A flat stretch of protein with an exposed carboxylate beside it poses an awkward chemical problem: a binder has to cover the nonpolar surface while replacing any hydrogen bonds to water that it takes from the charge. Here the target was an acylphosphatase from Cupriavidus metallidurans, and the binder was a 124-residue nanobody. All structures and binding effects below were computed, so none should be taken as an experimental result.

Target: MTTTTETWQLFAHGRVQGVGYRAACADRATSLGLGGWVRNRVDGRVEVLASGPRERLEALRVWMEAGPPAAQVSKVEVAQAAPQLFDRFDWLPTA

Starting nanobody: DVQLVESGGGLVHPGGSLRLSCAASGRTFSSYNMGWFRQAPGKDREFVAAISRSGRSAYYADSVQGRFTISRDNDKNSVYLQMNSLKPEDTAVYYCAALRPGYRTVTAEYYEYWGRGTQVTVSS

Predicted structure:
Amino acid sequence: MTTTTETWQLFAHGRVQGVGYRAACADRATSLGLGGWVRNRVDGRVEVLASGPRERLEALRVWMEAGPPAAQVSKVEVAQAAPQLFDRFDWLPTA
Amino acid sequence: DVQLVESGGGLVHPGGSLRLSCAASGRTFSSYNMGWFRQAPGKDREFVAAISRSGRSAYYADSVQGRFTISRDNDKNSVYLQMNSLKPEDTAVYYCAALRPGYRTVTAEYYEYWGRGTQVTVSS
């Protein structure tokens, strides 16, 4: 059975920086077998680019709506992005 | 620098199979995502398939999904395209190409190194 891989761009809004969000997100994405990256944005958001099976991407999105215990997530925006392939899930510098 | 040489093209009847190979020489083959593109006469190059550096992840154009399989062997510095259930519409020159990670897989302009191509002709 051929598995369709998608790439999603996600933004978490709210009190999401300085609360351990990136580390927890990277751990969760890795446990889901997703590739991609997470970074802080200078505007206060957390940005994710994630690639993998749709069901796993949905699981990451659901997790991102809660975030780690110290976070107060107000919303998570999701958009389809052009396909990219990754072997792992990394942190990137703030942009 | 990376040099890429494709092989395995030829003439085949519809429904047939071919296996393309792409041999890489030069440094750091395992540092690149690899892709296959094809170009029919009078048409733009189009994306066929791509595979991550480790070979764990692959992406396919809709037109070949389920019929073609990309793979790689980093010990042999090679990437392959197994093409099954070939159709006349698959007739094209097939190119192997190398892409640094972090760039969009379907965008030919981001691929840094290209082979010379191998002809695949599917004809009754």

Numbering runs sequentially along each chain, without an antibody scheme. Initially, the binder's CDR2 residues Ser52, Arg53 and Ser54 hydrogen-bonded to target Asp87, with Arg53 adding a salt bridge, and Tyr59 rested on target Pro83. In CDR3, Arg104 touched target Ala82, while Thr105 hydrogen-bonded to the Pro83 backbone and lay against Gln84 and Leu85.

## Candidate 1: Y103R

With Y103R, the predicted affinity for the target fell. Tyr103 in CDR3 had only grazed target Gln84, and the arginine variant could not be docked reliably. So faint a contact did not explain the loss.

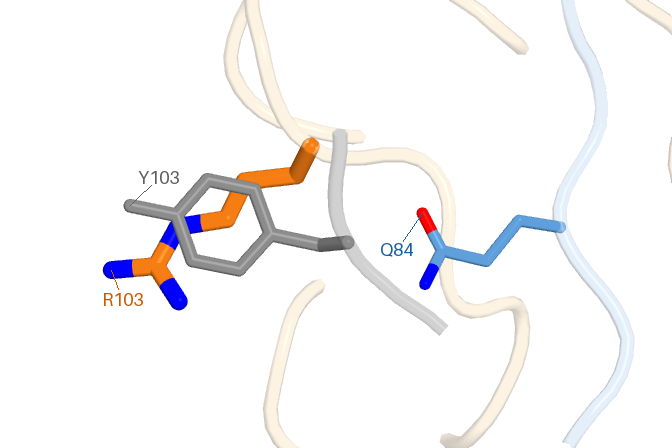
Y103R near target Gln84, overlaid on the earlier pose, with the old side chain gray, the new one orange and target residues blue. Throughout, dashed lines are the polar contacts of just the one model drawn; only those that persist from model to model count as bonds in the text.

## Candidate 2: R53P

R53P appeared detrimental to predicted binding. Arg53 had given target Asp87 a backbone hydrogen bond and a salt bridge, and the mutant had no dependable pose. Proline has neither an amide hydrogen nor a charge, so it probably forfeited both.

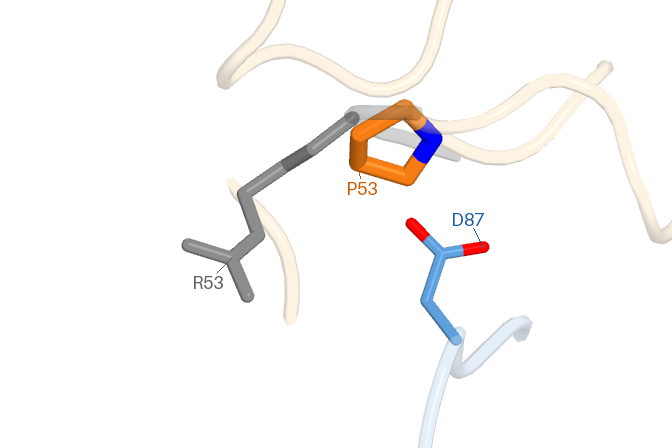
R53P beside target Asp87.

## Candidate 3: S54L/T105V

The S54L/T105V variant was predicted to bind more avidly than the starting design. Leu54 kept the backbone bond to target Asp87 and replaced serine's side-chain bond with packing. Val105 gave up threonine's bonds to Pro83 and sat against Ala82 and Gln84.

Elsewhere, the binder's Arg56 backbone reached Asp87, Ser57 bonded to the Phe86 backbone, Tyr59 met Thr5, and Arg104 left Ala82. Neither mutation could be credited alone, and both were carried forward.

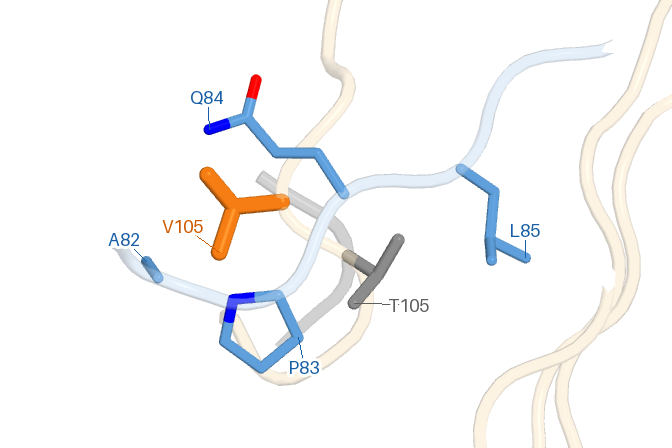
T105V with target Ala82, Pro83, Gln84 and Leu85.

## Candidate 4: L54S/R56G

L54S/R56G was classified by the prediction as strongly affinity-reducing. Both CDR2 residues had lain against target Asp87 and bonded to it through their backbones, and no credible complex remained. Shrinking both may have left the loop too loose around the carboxylate.

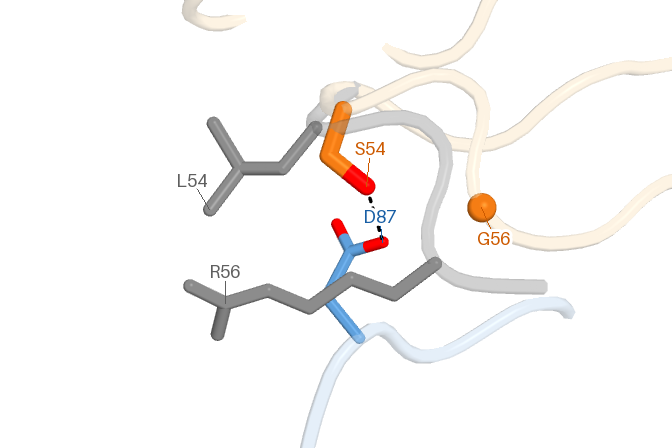
L54S/R56G around target Asp87.

## Candidate 5: L54S/R104A

L54S/R104A made the modelled binder neither tighter nor looser than the best design so far. Ser54 regained its side-chain bond to target Asp87, but Arg56 lost contact there. Ala104 touched Ala82 in place of arginine's Gln84 and Phe86, and Val105 bonded to the Pro83 backbone. Gains and losses may have cancelled, and the pair was not kept.

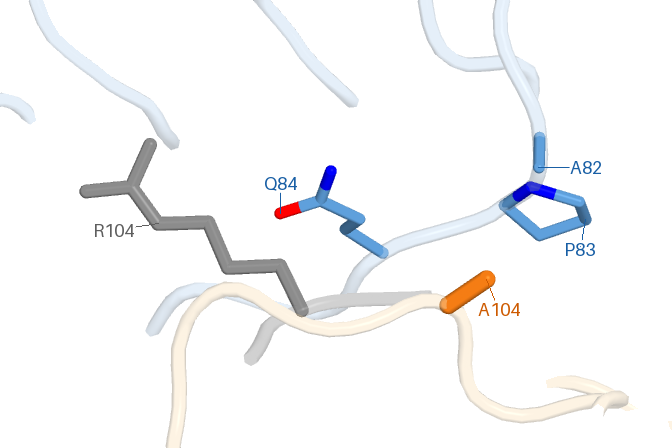
R104A with target Ala82, Pro83 and Gln84, the old binder overlaid on the new pose.

## Candidate 6: R56L/R104L

With R56L/R104L, computed affinity dropped. Leu56 preserved arginine's contacts with target Asp87, while Leu104 lay on Ala82 and Gln84, away from Phe86. The backbone bond to Pro83 passed from binder Val106 to Val105. These exchanges gave no clear cause, although removing two positive charges near an aspartate might have mattered.

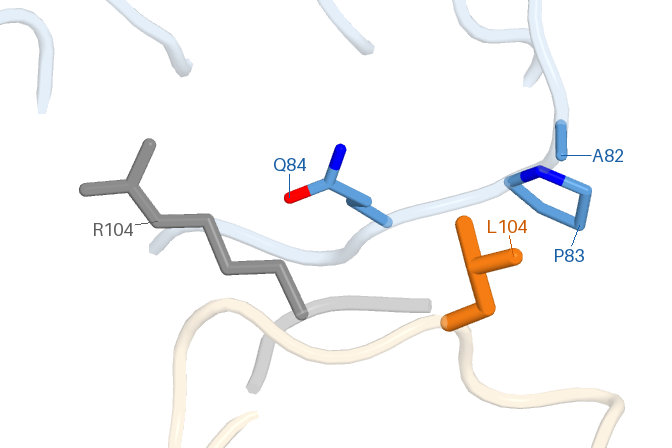
R104L with target Ala82, Pro83 and Gln84, the old binder superposed on the new pose.

## Candidate 7: R56G

R56G alone appeared harmful to modelled binding. Glycine kept the backbone bond to target Asp87 but lost arginine's packing. In CDR3, Val105 left Ala82 and Val106 lost its bond to Pro83. The arginine side chain thus seemed useful, and the milder drop than with L54S/R56G suggested that Leu54 helped too.

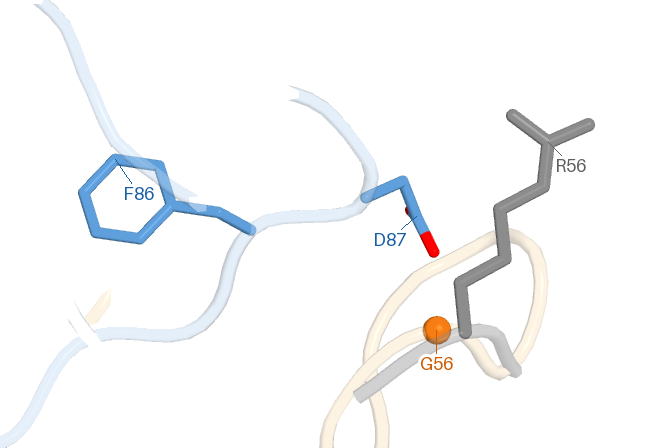
R56G near target Phe86 and Asp87.

## Candidate 8: G55L

The G55L variant was expected to bind far less avidly than the best design so far. Gly55 had only brushed target Asp87, yet leucine left no trustworthy pose. Glycine can adopt backbone angles that strain other residues, and this CDR2 turn may have depended on them.

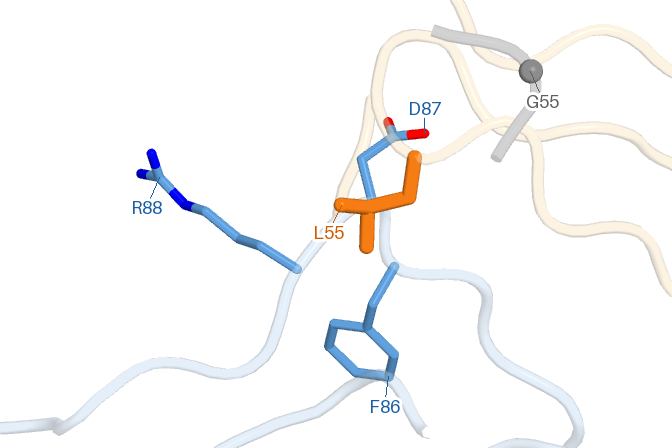
G55L overlaid on the earlier pose, near target Phe86, Asp87 and Arg88.

## Candidate 9: G102F/R104T

For G102F/R104T, the predicted classification was strongly affinity-enhancing. Gly102 had made no lasting contact, whereas Phe102 settled against target Trp37 and Phe86. Thr104 exchanged arginine's contacts with Gln84 and Phe86 for packing on Ala82 and a hydrogen bond to the Pro83 backbone. Val105 moved onto Pro83 and Leu85, taking over the backbone bond from Val106.

Burying a ring against two aromatics was an attractive explanation, but neither mutation was tried alone. Both were kept.

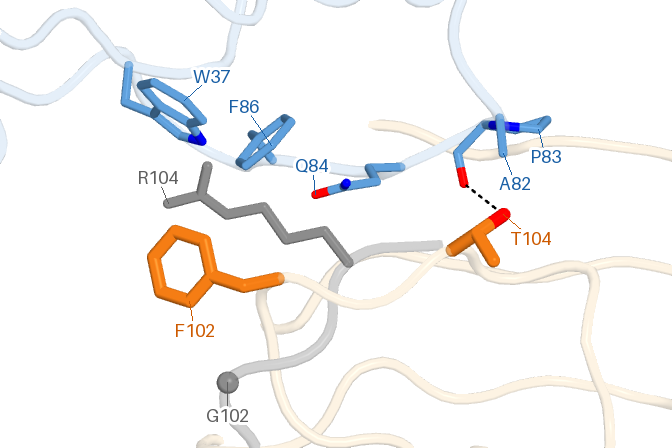
G102F/R104T with target Trp37, Ala82, Pro83, Gln84 and Phe86, the old binder overlaid on the new pose.

## Candidate 10: R53I/G55R

R53I/G55R likely made a looser binder than the best design so far. Ile53 retained the backbone bond to target Asp87, which by now was Arg53's only contact. Gly55 had acquired such a bond too, but Arg55 hardly reached Asp87, and binder Tyr59 slipped off Leu85. That pointed to position 55, without clearing Ile53.

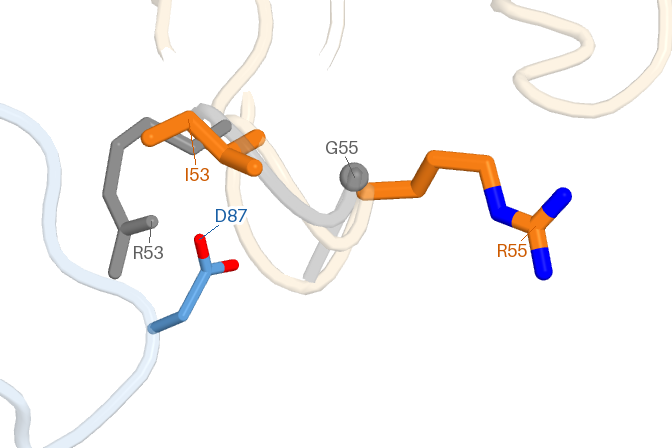
R53I/G55R next to target Asp87.

## Candidate 11: S57M

With S57M, the predicted affinity rose. Ser57 in CDR2 had hydrogen-bonded to the backbone of target Phe86, whereas methionine stretched across Thr5, Ser51 and Leu85. Its flexible, nonpolar chain apparently buried enough surface to outweigh the lost bond. Met57 joined the best design so far.

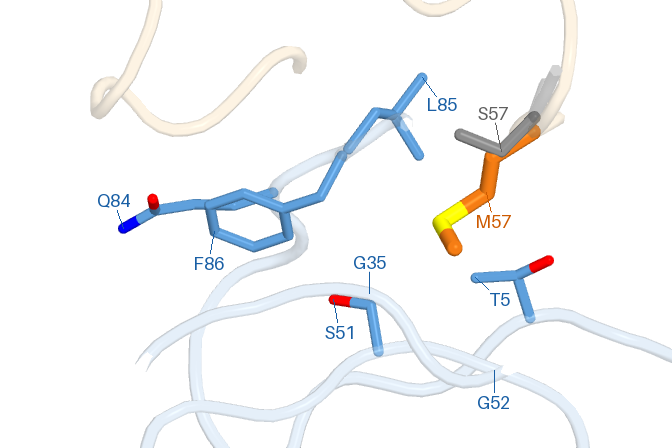
S57M among target Thr5, Gly35, Ser51, Gly52, Gln84, Leu85 and Phe86.

## Candidate 12: S52R

S52R appeared severely detrimental to computed binding. The binder's Ser52 had nestled against target Leu85 while hydrogen-bonding to Asp87, and the mutant could not be placed with confidence. Arginine complemented the charge but probably lacked room.

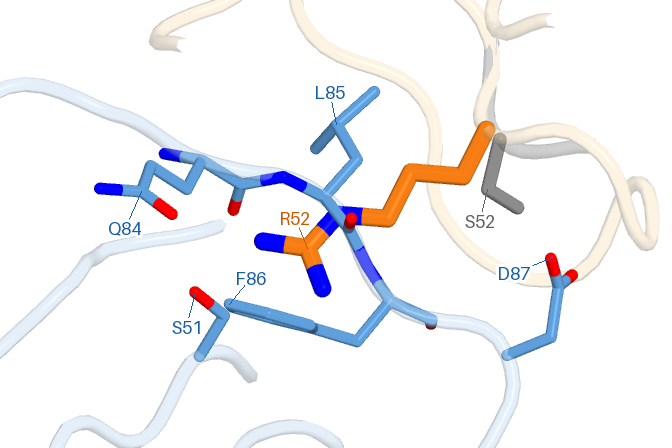
S52R overlaid on the earlier pose, with target Ser51, Gln84, Leu85, Phe86 and Asp87.

## Candidate 13: S52D/G55K

The S52D/G55K variant was predicted to bind much more weakly than the best design so far. Both original residues had bonded to target Asp87, and no convincing pose survived. Asp52 would put one carboxylate against another, and Lys55 removed the turn's glycine, so either could have been responsible.

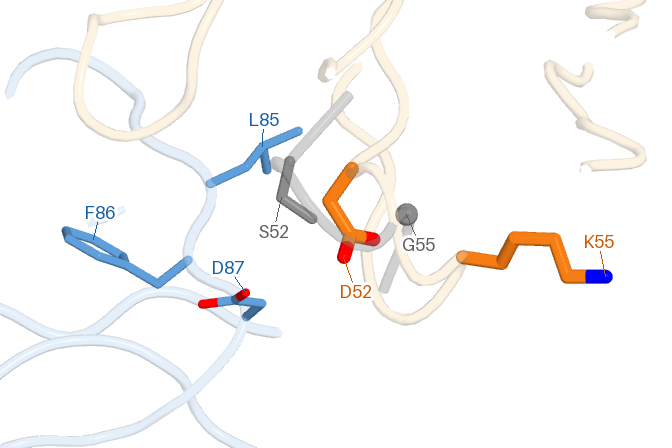
S52D/G55K by target Leu85, Phe86 and Asp87.

## Candidate 14: L54S/M57N

L54S/M57N fell into the affinity-reducing class in the model. Asn57 recovered the bond to the target's Phe86 backbone but abandoned methionine's packing on Thr5, Ser51 and Leu85. Ser54 added a side-chain bond to Asp87, while binder Gly55 and Arg56 lost their backbone bonds to it. Both polar replacements seemed to be poor trades, though their costs were not separated.

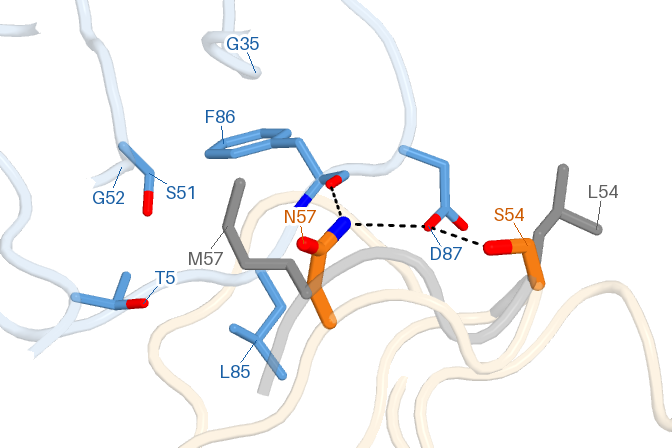
L54S/M57N with target Thr5, Gly35, Ser51, Gly52, Leu85, Phe86 and Asp87.

## Candidate 15: S52Y/Y59F

S52Y/Y59F likely made a far looser binder than the best design so far. Ser52 had contacted target Leu85 and Asp87, and Tyr59 had covered Thr5, Pro83 and Leu85, but the variant had no reliable pose. Crowding at position 52 was the likelier cause, since Y59F removed only a hydroxyl.

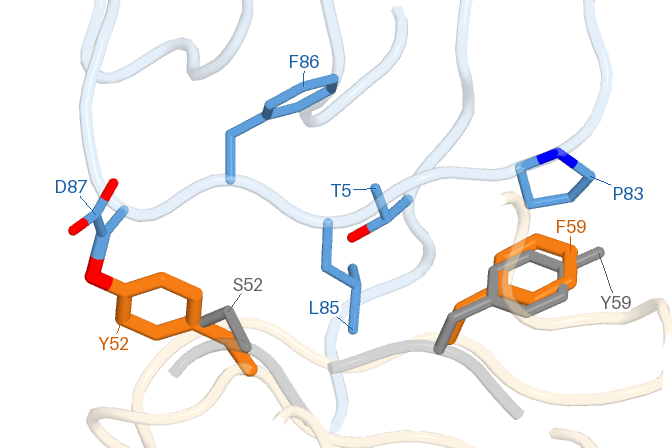
S52Y/Y59F with target Thr5, Pro83, Leu85, Phe86 and Asp87.

## Candidate 16: L54S/Y103F

With L54S/Y103F, modelled affinity declined. Phe103 skimmed target Pro83 and Gln84 just as tyrosine had. Ser54 bonded to Asp87 and binder Arg53 regained its salt bridge, but Gly55 and Arg56 again lost their backbone bonds, and Tyr59 left Leu85. Leu54 may therefore have helped by shaping the loop around Asp87.

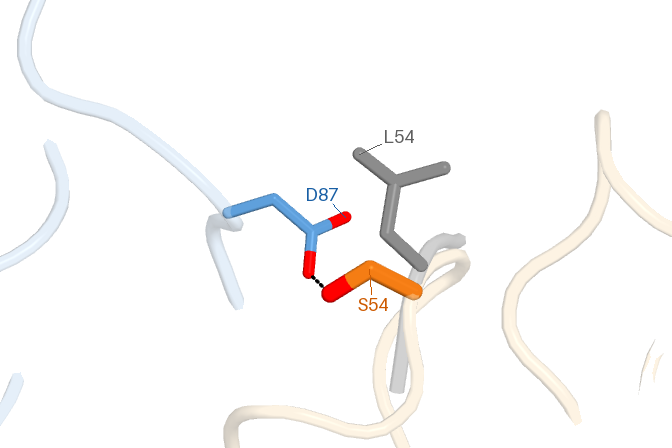
L54S against target Asp87.

## Candidate 17: T104F

T104F appeared unfavorable for predicted binding. Phenylalanine touched target Ala82 and Gln84 but could not make threonine's bond to the Pro83 backbone. Binder Phe102 also came off Trp37, and a new contact between binder Gln65 and target Thr2 evidently did not compensate.

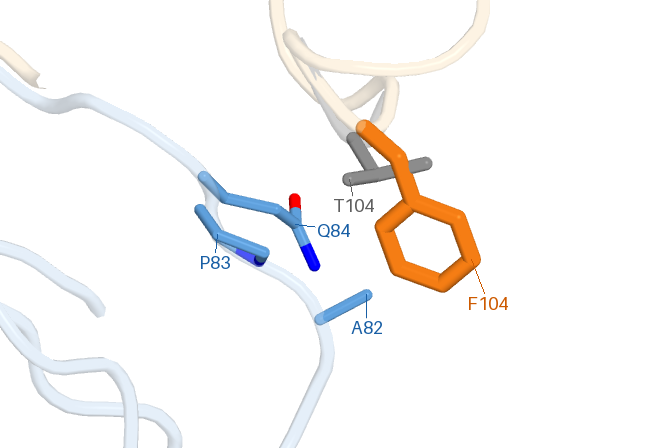
T104F with target Ala82, Pro83 and Gln84.

## Candidate 18: Y59F/Y103F

The Y59F/Y103F variant was expected to bind about as well as the best design so far, and was not adopted. Phe59 still covered target Thr5, Pro83 and Leu85, and Phe103 stayed at the fringe of Pro83 and Gln84. Both hydroxyls seemed dispensable, which implicated S52Y and L54S in candidates 15 and 16.

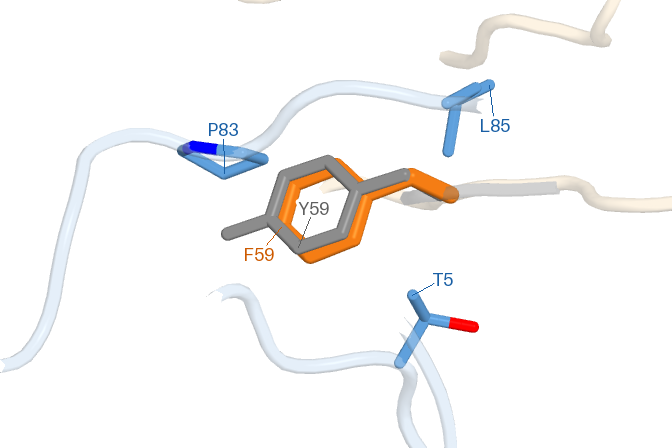
Y59F with target Thr5, Pro83 and Leu85.

## What the target wants

The best design overall was candidate 11, carrying S54L/S57M/G102F/R104T/T105V. It had a confidently modelled interface and was predicted to bind far better than the start.

Final nanobody: DVQLVESGGGLVHPGGSLRLSCAASGRTFSSYNMGWFRQAPGKDREFVAAISRLGRMAYYADSVQGRFTISRDNDKNSVYLQMNSLKPEDTAVYYCAALRPFYTVVTAEYYEYWGRGTQVTVSS

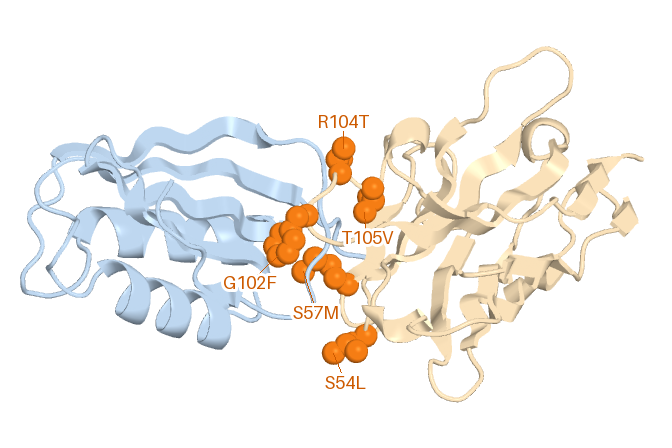
The final complex, with the target pale blue, the binder pale orange and side chains that differ from the start as orange spheres.

The predictions favored a CDR2 loop that cradled target Asp87 with the backbone of residues 53 to 56 and the hydroxyl of Ser52. That arrangement did best with a small serine at 52, leucine at 54, glycine at 55 and arginine at 56. A salt bridge from Arg53 was not required.

Around this polar center, they favored nonpolar cover: Met57 across target Thr5, Ser51 and Leu85, tyrosine or phenylalanine at 59 over Thr5, Pro83 and Leu85, and Phe102 against Trp37 and Phe86. Thr104 and Val105 secured the Pro83 backbone, with Val105 also covering Leu85.

Variants fared worse in the predictions when they carried a large or acidic residue at binder position 52, proline at 53, a replacement for Gly55, glycine at 56, arginine at 103 or phenylalanine at 104. Trading the packing at 54 and 57 for side-chain hydrogen bonds was also disfavored.